# A nanobody against a calcium-binding protein from Microcystis

The surface that the nanobody covered on this Microcystis calcium-binding protein consisted mostly of β-strands, with loops at the margins. Leucine, isoleucine, valine and tyrosine side chains offered nonpolar contact, while glutamines, a serine, threonines and exposed backbone offered hydrogen bonds.

Target sequence, possibly one domain of the protein: MADFYGTSGNNTINRIGSNTNDRLFGLNGNDTLTGGNGNDWLQGASGGAGTTAHIDLDVLLGGGGTDYYVLGTGNTSFYMSSGYATLREFDIRYDWVVLANGIDYYSSRIQLQTINISGGSAADTLISLDGNLIGVIEDRNFTTVDRGQLFLNSNQVTQGW

Starting nanobody: QVQLQESGGGLVQAGGSLRLSCAASAATYNANMLGWYRQAPGKERAAAAAAFRSGNAIAADSVKGRFTISRDNAKNTVYLQMNSLKPEDTAVYYCAAWASNSNEPDYWGQGTQVTVSS

Here is the predicted structure of the unmutated complex.
Amino acid sequence: MADFYGTSGNNTINRIGSNTNDRLFGLNGNDTLTGGNGNDWLQGASGGAGTTAHIDLDVLLGGGGTDYYVLGTGNTSFYMSSGYATLREFDIRYDWVVLANGIDYYSSRIQLQTINISGGSAADTLISLDGNLIGVIEDRNFTTVDRGQLFLNSNQVTQGW
Amino acid sequence: QVQLQESGGGLVQAGGSLRLSCAASAATYNANMLGWYRQAPGKERAAAAAAFRSGNAIAADSVKGRFTISRDNAKNTVYLQMNSLKPEDTAVYYCAAWASNSNEPDYWGQGTQVTVSS
């Protein structure tokens, strides 16, 4: 397991071809994170609270294996002021969207809407929290799946992340 | 009752600008997401841009950097600012709303024609 950190600027962290379980941290800025093979942790934003105006337009690609597309950790939800994560090639059989602790993803705080607006010709799933767009799952319509197959809270991840 | 009413369409030369408006009823304006679709001649209706209650927005790749969606909460109005217009932007533009807990648009406006001449 290896950790890779960006900066406060726009970064590309590309682990394509890697078979290790990697943790990728884009921090601030518009970041592109590619995990490769292995079970990867993809965190495009830092714990910047909604008190600091900054834009994080991140692109996350987990690749093969079980990957964690991280939209929040601990008690901090990312993307709550502006920006969002684009989740590419999400595979619901293996991959997870990770939310901050205490977010009940069955509640009306989380809304899922479908629209064909990003990526290819297939419909996308837009994820909002309290009326804020936090994630876009490209070319997948997960608006009718059991949310327990899609979401975890960060304290539910059993790996030492 | 009229839930969404578009205005501001018209004829414009390539490179020009237009601003579309969509007046929404108070209940419809409180939807989680409001957006604009367009239907070009012979094409299926396609999403152009959408905005959330918080003002966060997403736009189709074909219009990114040229179209900006915004909301005026005091007037219950959504705007689409269209800059650097091209002939391929010629379409009927529809306002749409995703009302309470809906996955897909529940309300559509009547549409407003935008024609971009070369």

All structures here were modelled, and every verdict on binding was a prediction drawn from those models, not a measurement. Numbering runs sequentially along each chain and follows no antibody scheme.

At the start, the nanobody's CDR2 loop laid Phe52 and Ile58 against the nonpolar patch around target Leu133. Asn32 and Met33 of CDR1 met target Gln113, CDR3 ran beside target Thr114, and framework Ala47 covered target Ile115 and Ile117. Each candidate was made from the running best, initially this design, and compared with it. Residues belong to the nanobody unless assigned to the target.

1. Swapping Phe52 to His and Arg53 to Lys was predicted to destabilize the complex. Histidine hydrogen-bonded to target Ser128 but lost the phenyl ring's contact with target Leu126, while Lys53 found no steady partner. Reduced nonpolar coverage was a plausible cause, although the swaps were not separated here.

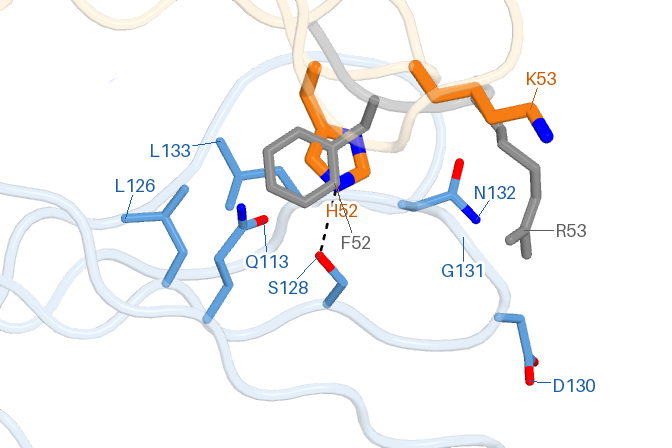
Phe52 to His and Arg53 to Lys near target Leu126, Ser128 and Leu133, with old side chains gray, new ones orange and target residues blue. Dashes in these pictures mark polar contacts in a single prediction; the description keeps to bonds found in a majority of the models.

2. Asn32 to Tyr gave a complex predicted to be less stable. Asparagine had hydrogen-bonded to target Gln113 and Ser128 and touched target Gln111, whereas tyrosine only leaned on target Gln113. A small amide apparently suited this polar spot better than a bulky ring.

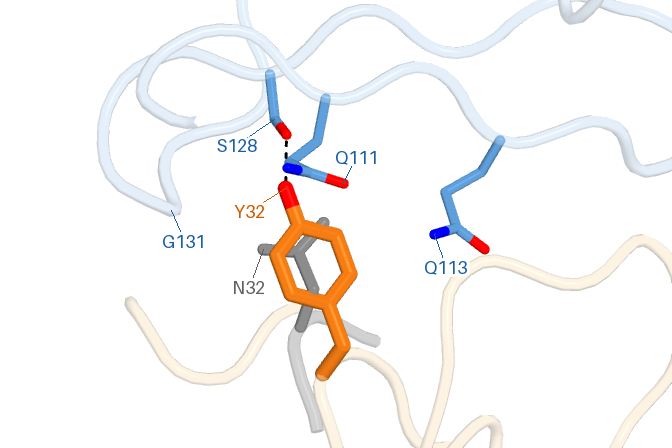
Asn32 to Tyr beside target Gln111, Gln113 and Ser128.

3. Together, Ser54 to Trp, Asn56 to Leu and Asn101 to Gly were predicted to destabilize the complex severely. The original residues had hydrogen-bonded to target Gly131, Leu133 and Gln111, respectively. The candidate could not be placed reliably on the target, so its contacts offered no explanation.

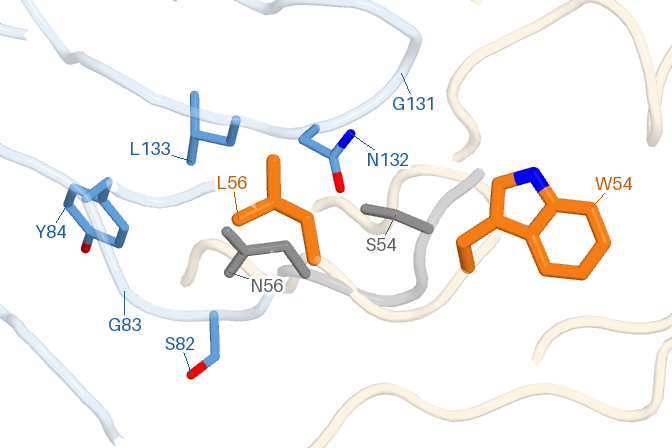
Ser54 to Trp and Asn56 to Leu, overlaid on the earlier pose near target Gly131, Asn132 and Leu133.

4. Ser54 to Gly was predicted to stabilize the complex, and this candidate became the running best. Glycine kept the backbone-to-backbone hydrogen bond with target Gly131 while giving up serine's side-chain bond there and its contact with target Asn132. No new contact explained the gain; perhaps glycine let the loop bend with less strain.

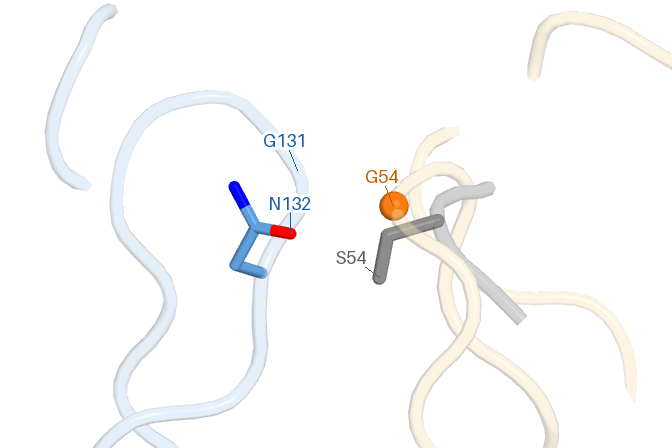
Ser54 to Gly beside target Gly131 and Asn132.

5. A candidate combining Met33 to Leu, Asn101 to Ser and Asn103 to Asp was predicted to destabilize the complex. CDR3 gained hydrogen bonds to target residues including Leu112, Thr114 and Thr143. However, position 33 lost target Leu126, Ile58 lost target Leu133, and Asn32 lost a bond to target Gln111. These losses may have outweighed the richer polar network.

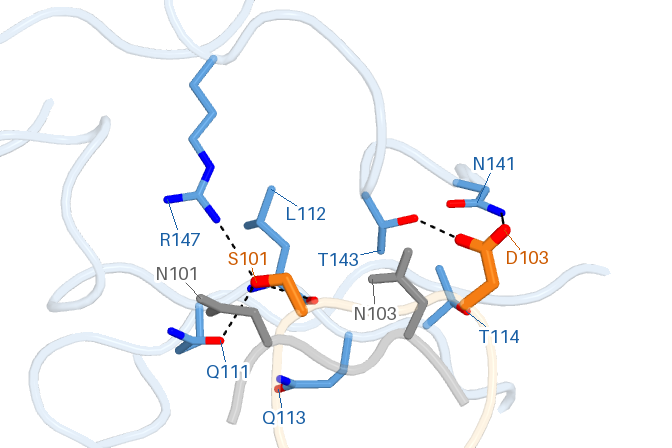
Asn101 to Ser and Asn103 to Asp among target Gln111, Leu112, Thr114 and Thr143.

6. For Phe52 to Trp, Asn56 to Tyr and Ala59 to Tyr, the prediction was a large destabilization. Phe52 and Asn56 had both rested against target Leu133, and Ala59 had grazed target Ile117. No dependable arrangement emerged for the candidate, so crowding by the larger rings remained a conjecture.

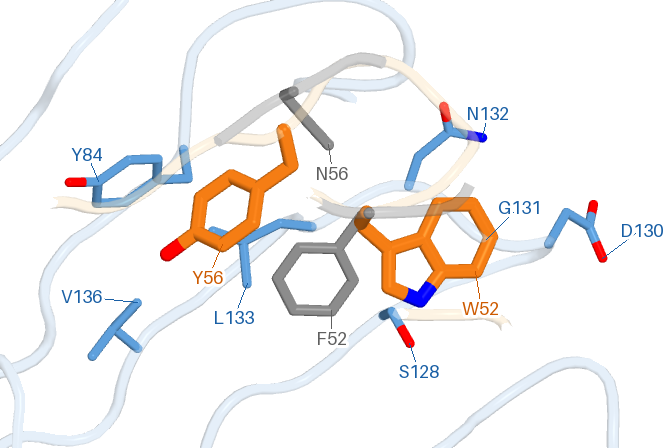
Phe52 to Trp and Asn56 to Tyr, superimposed on the earlier pose near target Tyr84, Ser128 and Leu133.

7. Asn56 to Ser, Asn101 to Ser and Asn103 to Asp were jointly predicted to stabilize the complex, and all were carried forward. Ser56 preserved the hydrogen bond to the backbone of target Leu133. Asp103 bonded to target Thr143, and neighbouring Ser102 paired its backbone with that of target Thr114. Better seating of CDR3 may have helped, though no single swap could be credited.

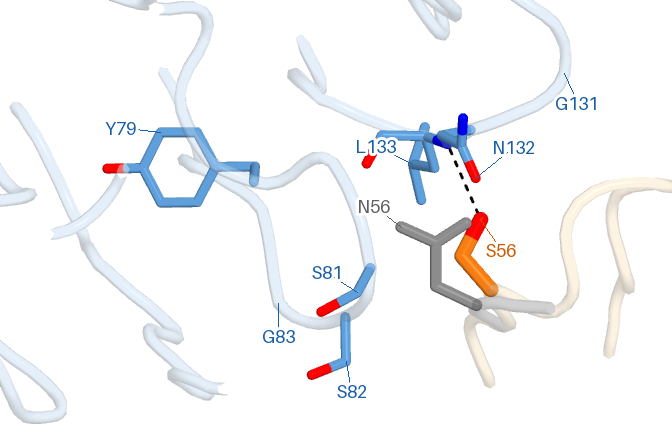
Asn56 to Ser near target Gly83, Asn132 and Leu133.

8. On its own, Met33 to Leu was predicted to destabilize the complex greatly. Leucine still met target Gln113 but no longer reached target Leu126, and framework Tyr37 parted from target Ile115. Position 33 seemed to need a nonpolar partner, which the long, flexible methionine had found and leucine had not.

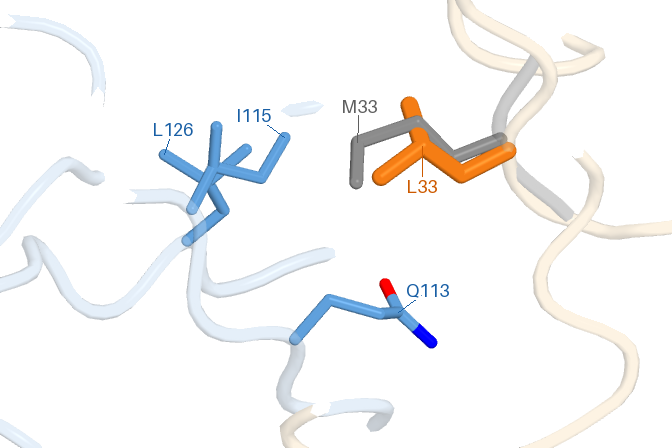
Met33 to Leu beside target Gln113, Ile115 and Leu126.

9. With Ala57 to Pro, Ile58 to Leu and Asp103 to Lys, the predicted stability of the complex fell sharply. Leu58 retained isoleucine's partners and added target Leu126. Lys103, however, lost the hydrogen bond to target Thr143, and Ser56 shifted its bond from target Leu133 to target Gly83. Either the charge reversal or proline's constraint on the backbone could have contributed.

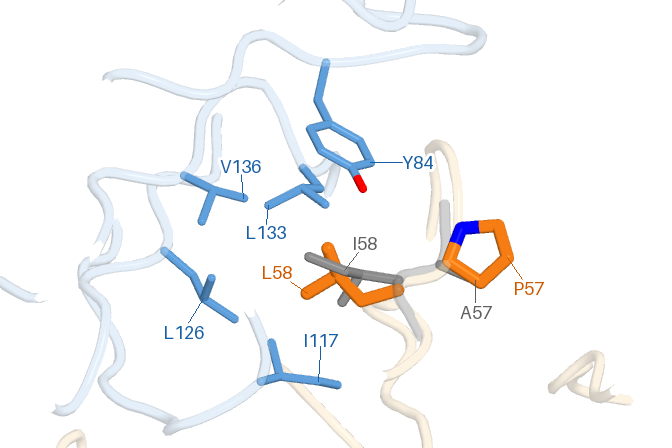
Ala57 to Pro and Ile58 to Leu near target Tyr84, Ile117 and Leu133.

10. Ala50 to Met, Phe52 to Leu and Ile58 to Val were predicted to destabilize the complex strongly. Met50 settled against target Ile115, and Val58 kept the partners of isoleucine. Leu52 lost target Leu126 and Ser128, and Asn32 no longer bonded to the latter. The missing aromatic ring was a likely, though unisolated, cause.

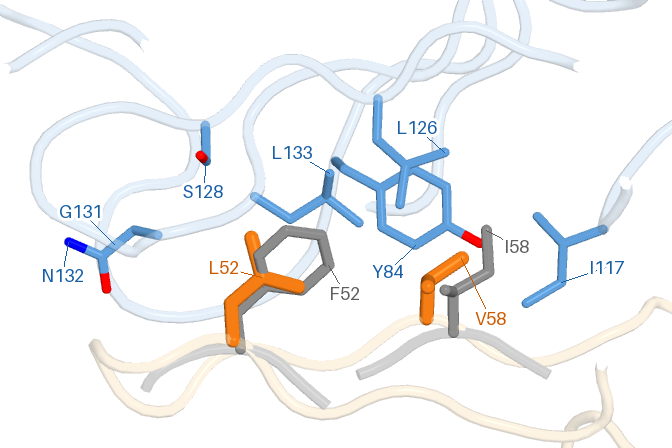
Phe52 to Leu and Ile58 to Val among target Tyr84, Ile117, Leu126 and Leu133.

11. Combining Phe52 to Leu, Arg53 to Ser and Ser56 to Thr left the complex much less stable in the prediction. Leu52 touched only target Leu133, and Asn32 lost its hydrogen bonds to target Gln113 and Ser128. Thr56 kept serine's bond and position 53 stayed peripheral, which suggested that the ring mattered, perhaps partly by supporting CDR1.

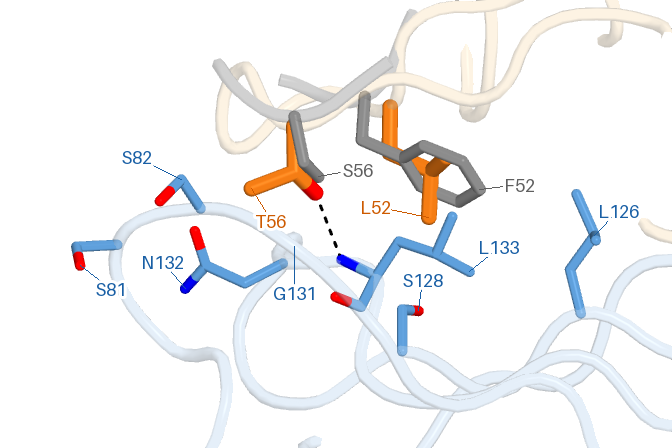
Phe52 to Leu and Ser56 to Thr near target Leu126, Ser128, Asn132 and Leu133.

12. Met33 to Ile, Ser56 to Thr and Ser102 to Ala left predicted stability essentially unchanged, and the running best stood. Ile33 traded target Leu126 for target Ile115, from which Tyr37 and Ala47 withdrew. That substitute nonpolar contact may have distinguished isoleucine from leucine. Thr56 and Ala102 maintained the existing hydrogen bonds to the target backbone.

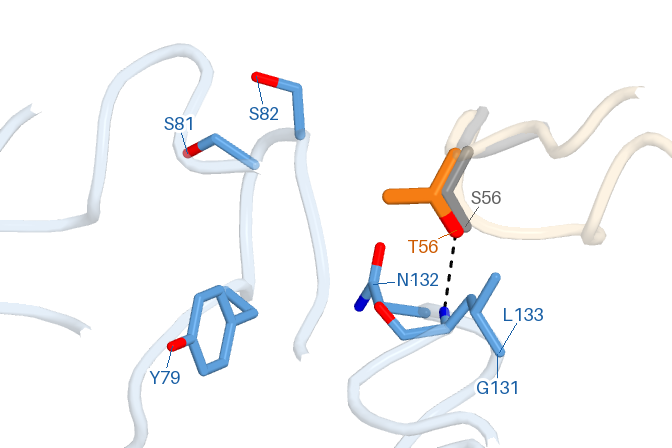
Ser56 to Thr near target Ser82 and Leu133.

13. Pairing Ser56 to Thr with Ala57 to Thr was predicted to destabilize the complex. This time Thr56 lay against target Leu133 without bonding to its backbone, and Thr57 only brushed target Tyr84. Adjacent β-branched residues may have made that hydrogen bond harder to form.

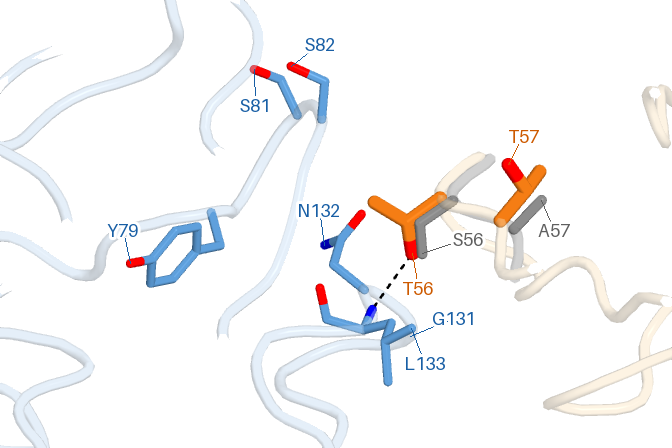
Ser56 to Thr and Ala57 to Thr near target Ser82, Asn132 and Leu133.

14. Arg53 to Lys and Ser102 to Thr were predicted to stabilize the complex, and both entered the running best. Lys53 remained at the fringe, and Thr102 kept serine's contacts with target Thr114 and Thr143. A new hydrogen bond joined Trp98 to the backbone of target Thr114, hinting at a subtle adjustment of CDR3, although either swap could have been responsible.

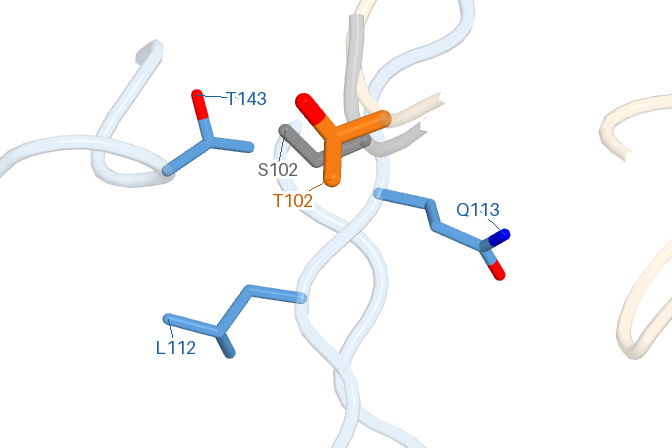
Ser102 to Thr beside target Leu112, Gln113 and Thr143.

15. Phe52 to Gln with Thr102 to Ser brought a large predicted destabilization. Glutamine hydrogen-bonded to target Ser128 but abandoned target Leu126 and Leu133. Asn32 lost its hydrogen bonds, and position 102 its backbone pairing. Since serine had served at 102 in earlier designs, suspicion fell mainly on the polar replacement for phenylalanine.

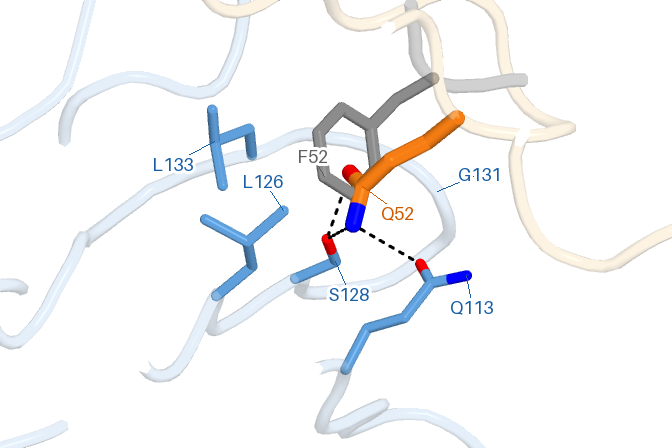
Phe52 to Gln among target Leu126, Ser128 and Leu133.

16. Trp98 to Tyr and Thr102 to Ala were predicted neither to stabilize nor to destabilize the complex appreciably, and were not kept. Tyrosine preserved the hydrogen bond to the backbone of target Thr114 while resting on target Gln113 instead of target Ile115. Ala102 retained threonine's contacts. Either aromatic hydrogen-bond donor appeared adequate at 98.

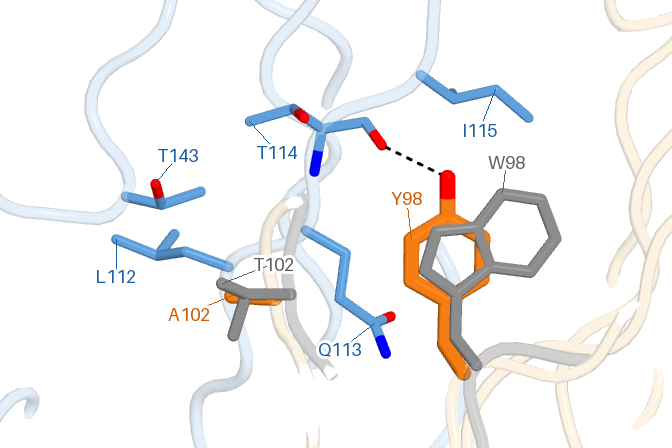
Trp98 to Tyr and Thr102 to Ala near target Gln113, Thr114 and Ile115.

17. After Lys53 to Asn and Thr102 to Ala, predicted stability was about the same, so the running best was retained. Asn53, like lysine, merely skimmed target Gly131. Ala102 still paired with target Thr114 and touched target Thr143, consistent with an interaction that needed no side-chain hydroxyl.

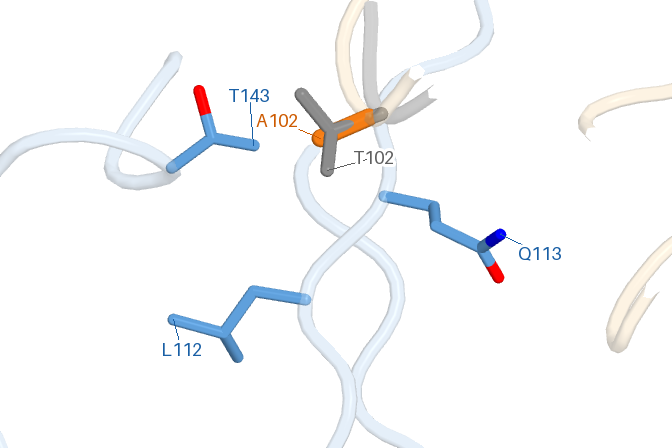
Thr102 to Ala beside target Leu112, Gln113 and Thr143.

Candidate 14 was the best overall, with a complex predicted to be far more stable than the starting one. It carried Arg53 to Lys, Ser54 to Gly, Asn56 to Ser, Asn101 to Ser, Ser102 to Thr and Asn103 to Asp.

Final nanobody: QVQLQESGGGLVQAGGSLRLSCAASAATYNANMLGWYRQAPGKERAAAAAAFKGGSAIAADSVKGRFTISRDNAKNTVYLQMNSLKPEDTAVYYCAAWASSTDEPDYWGQGTQVTVSS

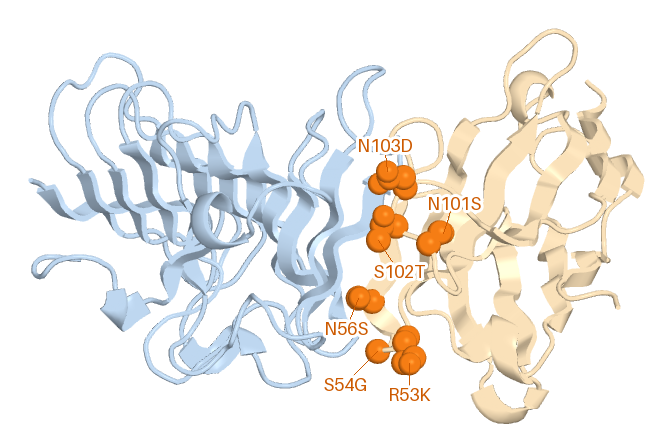
The whole final complex, with the target pale blue, the nanobody pale orange and side chains that differ from the start as orange spheres.

The predictions favored a binder that covered the target's nonpolar patch closely. Phenylalanine at 52 spanned target Leu126, Ser128 and Leu133, and every candidate that replaced it fared worse, though always alongside other swaps. Met33 also reached target Leu126, with isoleucine tolerated in one combination. Ile58, Ala47 and Tyr37 extended the coverage over target Tyr84, Ile117 and Ile115.

Around that core, the predictions favored mostly compact residues making hydrogen bonds: asparagine at 32 for target Gln113 and Ser128, glycine at 54 for target Gly131, and serine at 56 for the backbone of target Leu133. In CDR3 they favored an aromatic donor at 98, a small residue at 102 and aspartate at 103, together engaging target Thr114 and Thr143. They weighed against tyrosine at 32, leucine at 33, and combinations that loaded CDR2 with bulky side chains or put proline or threonine at 57. Extra hydrogen bonds did not rescue candidates that gave up nonpolar contact at 33 or 52.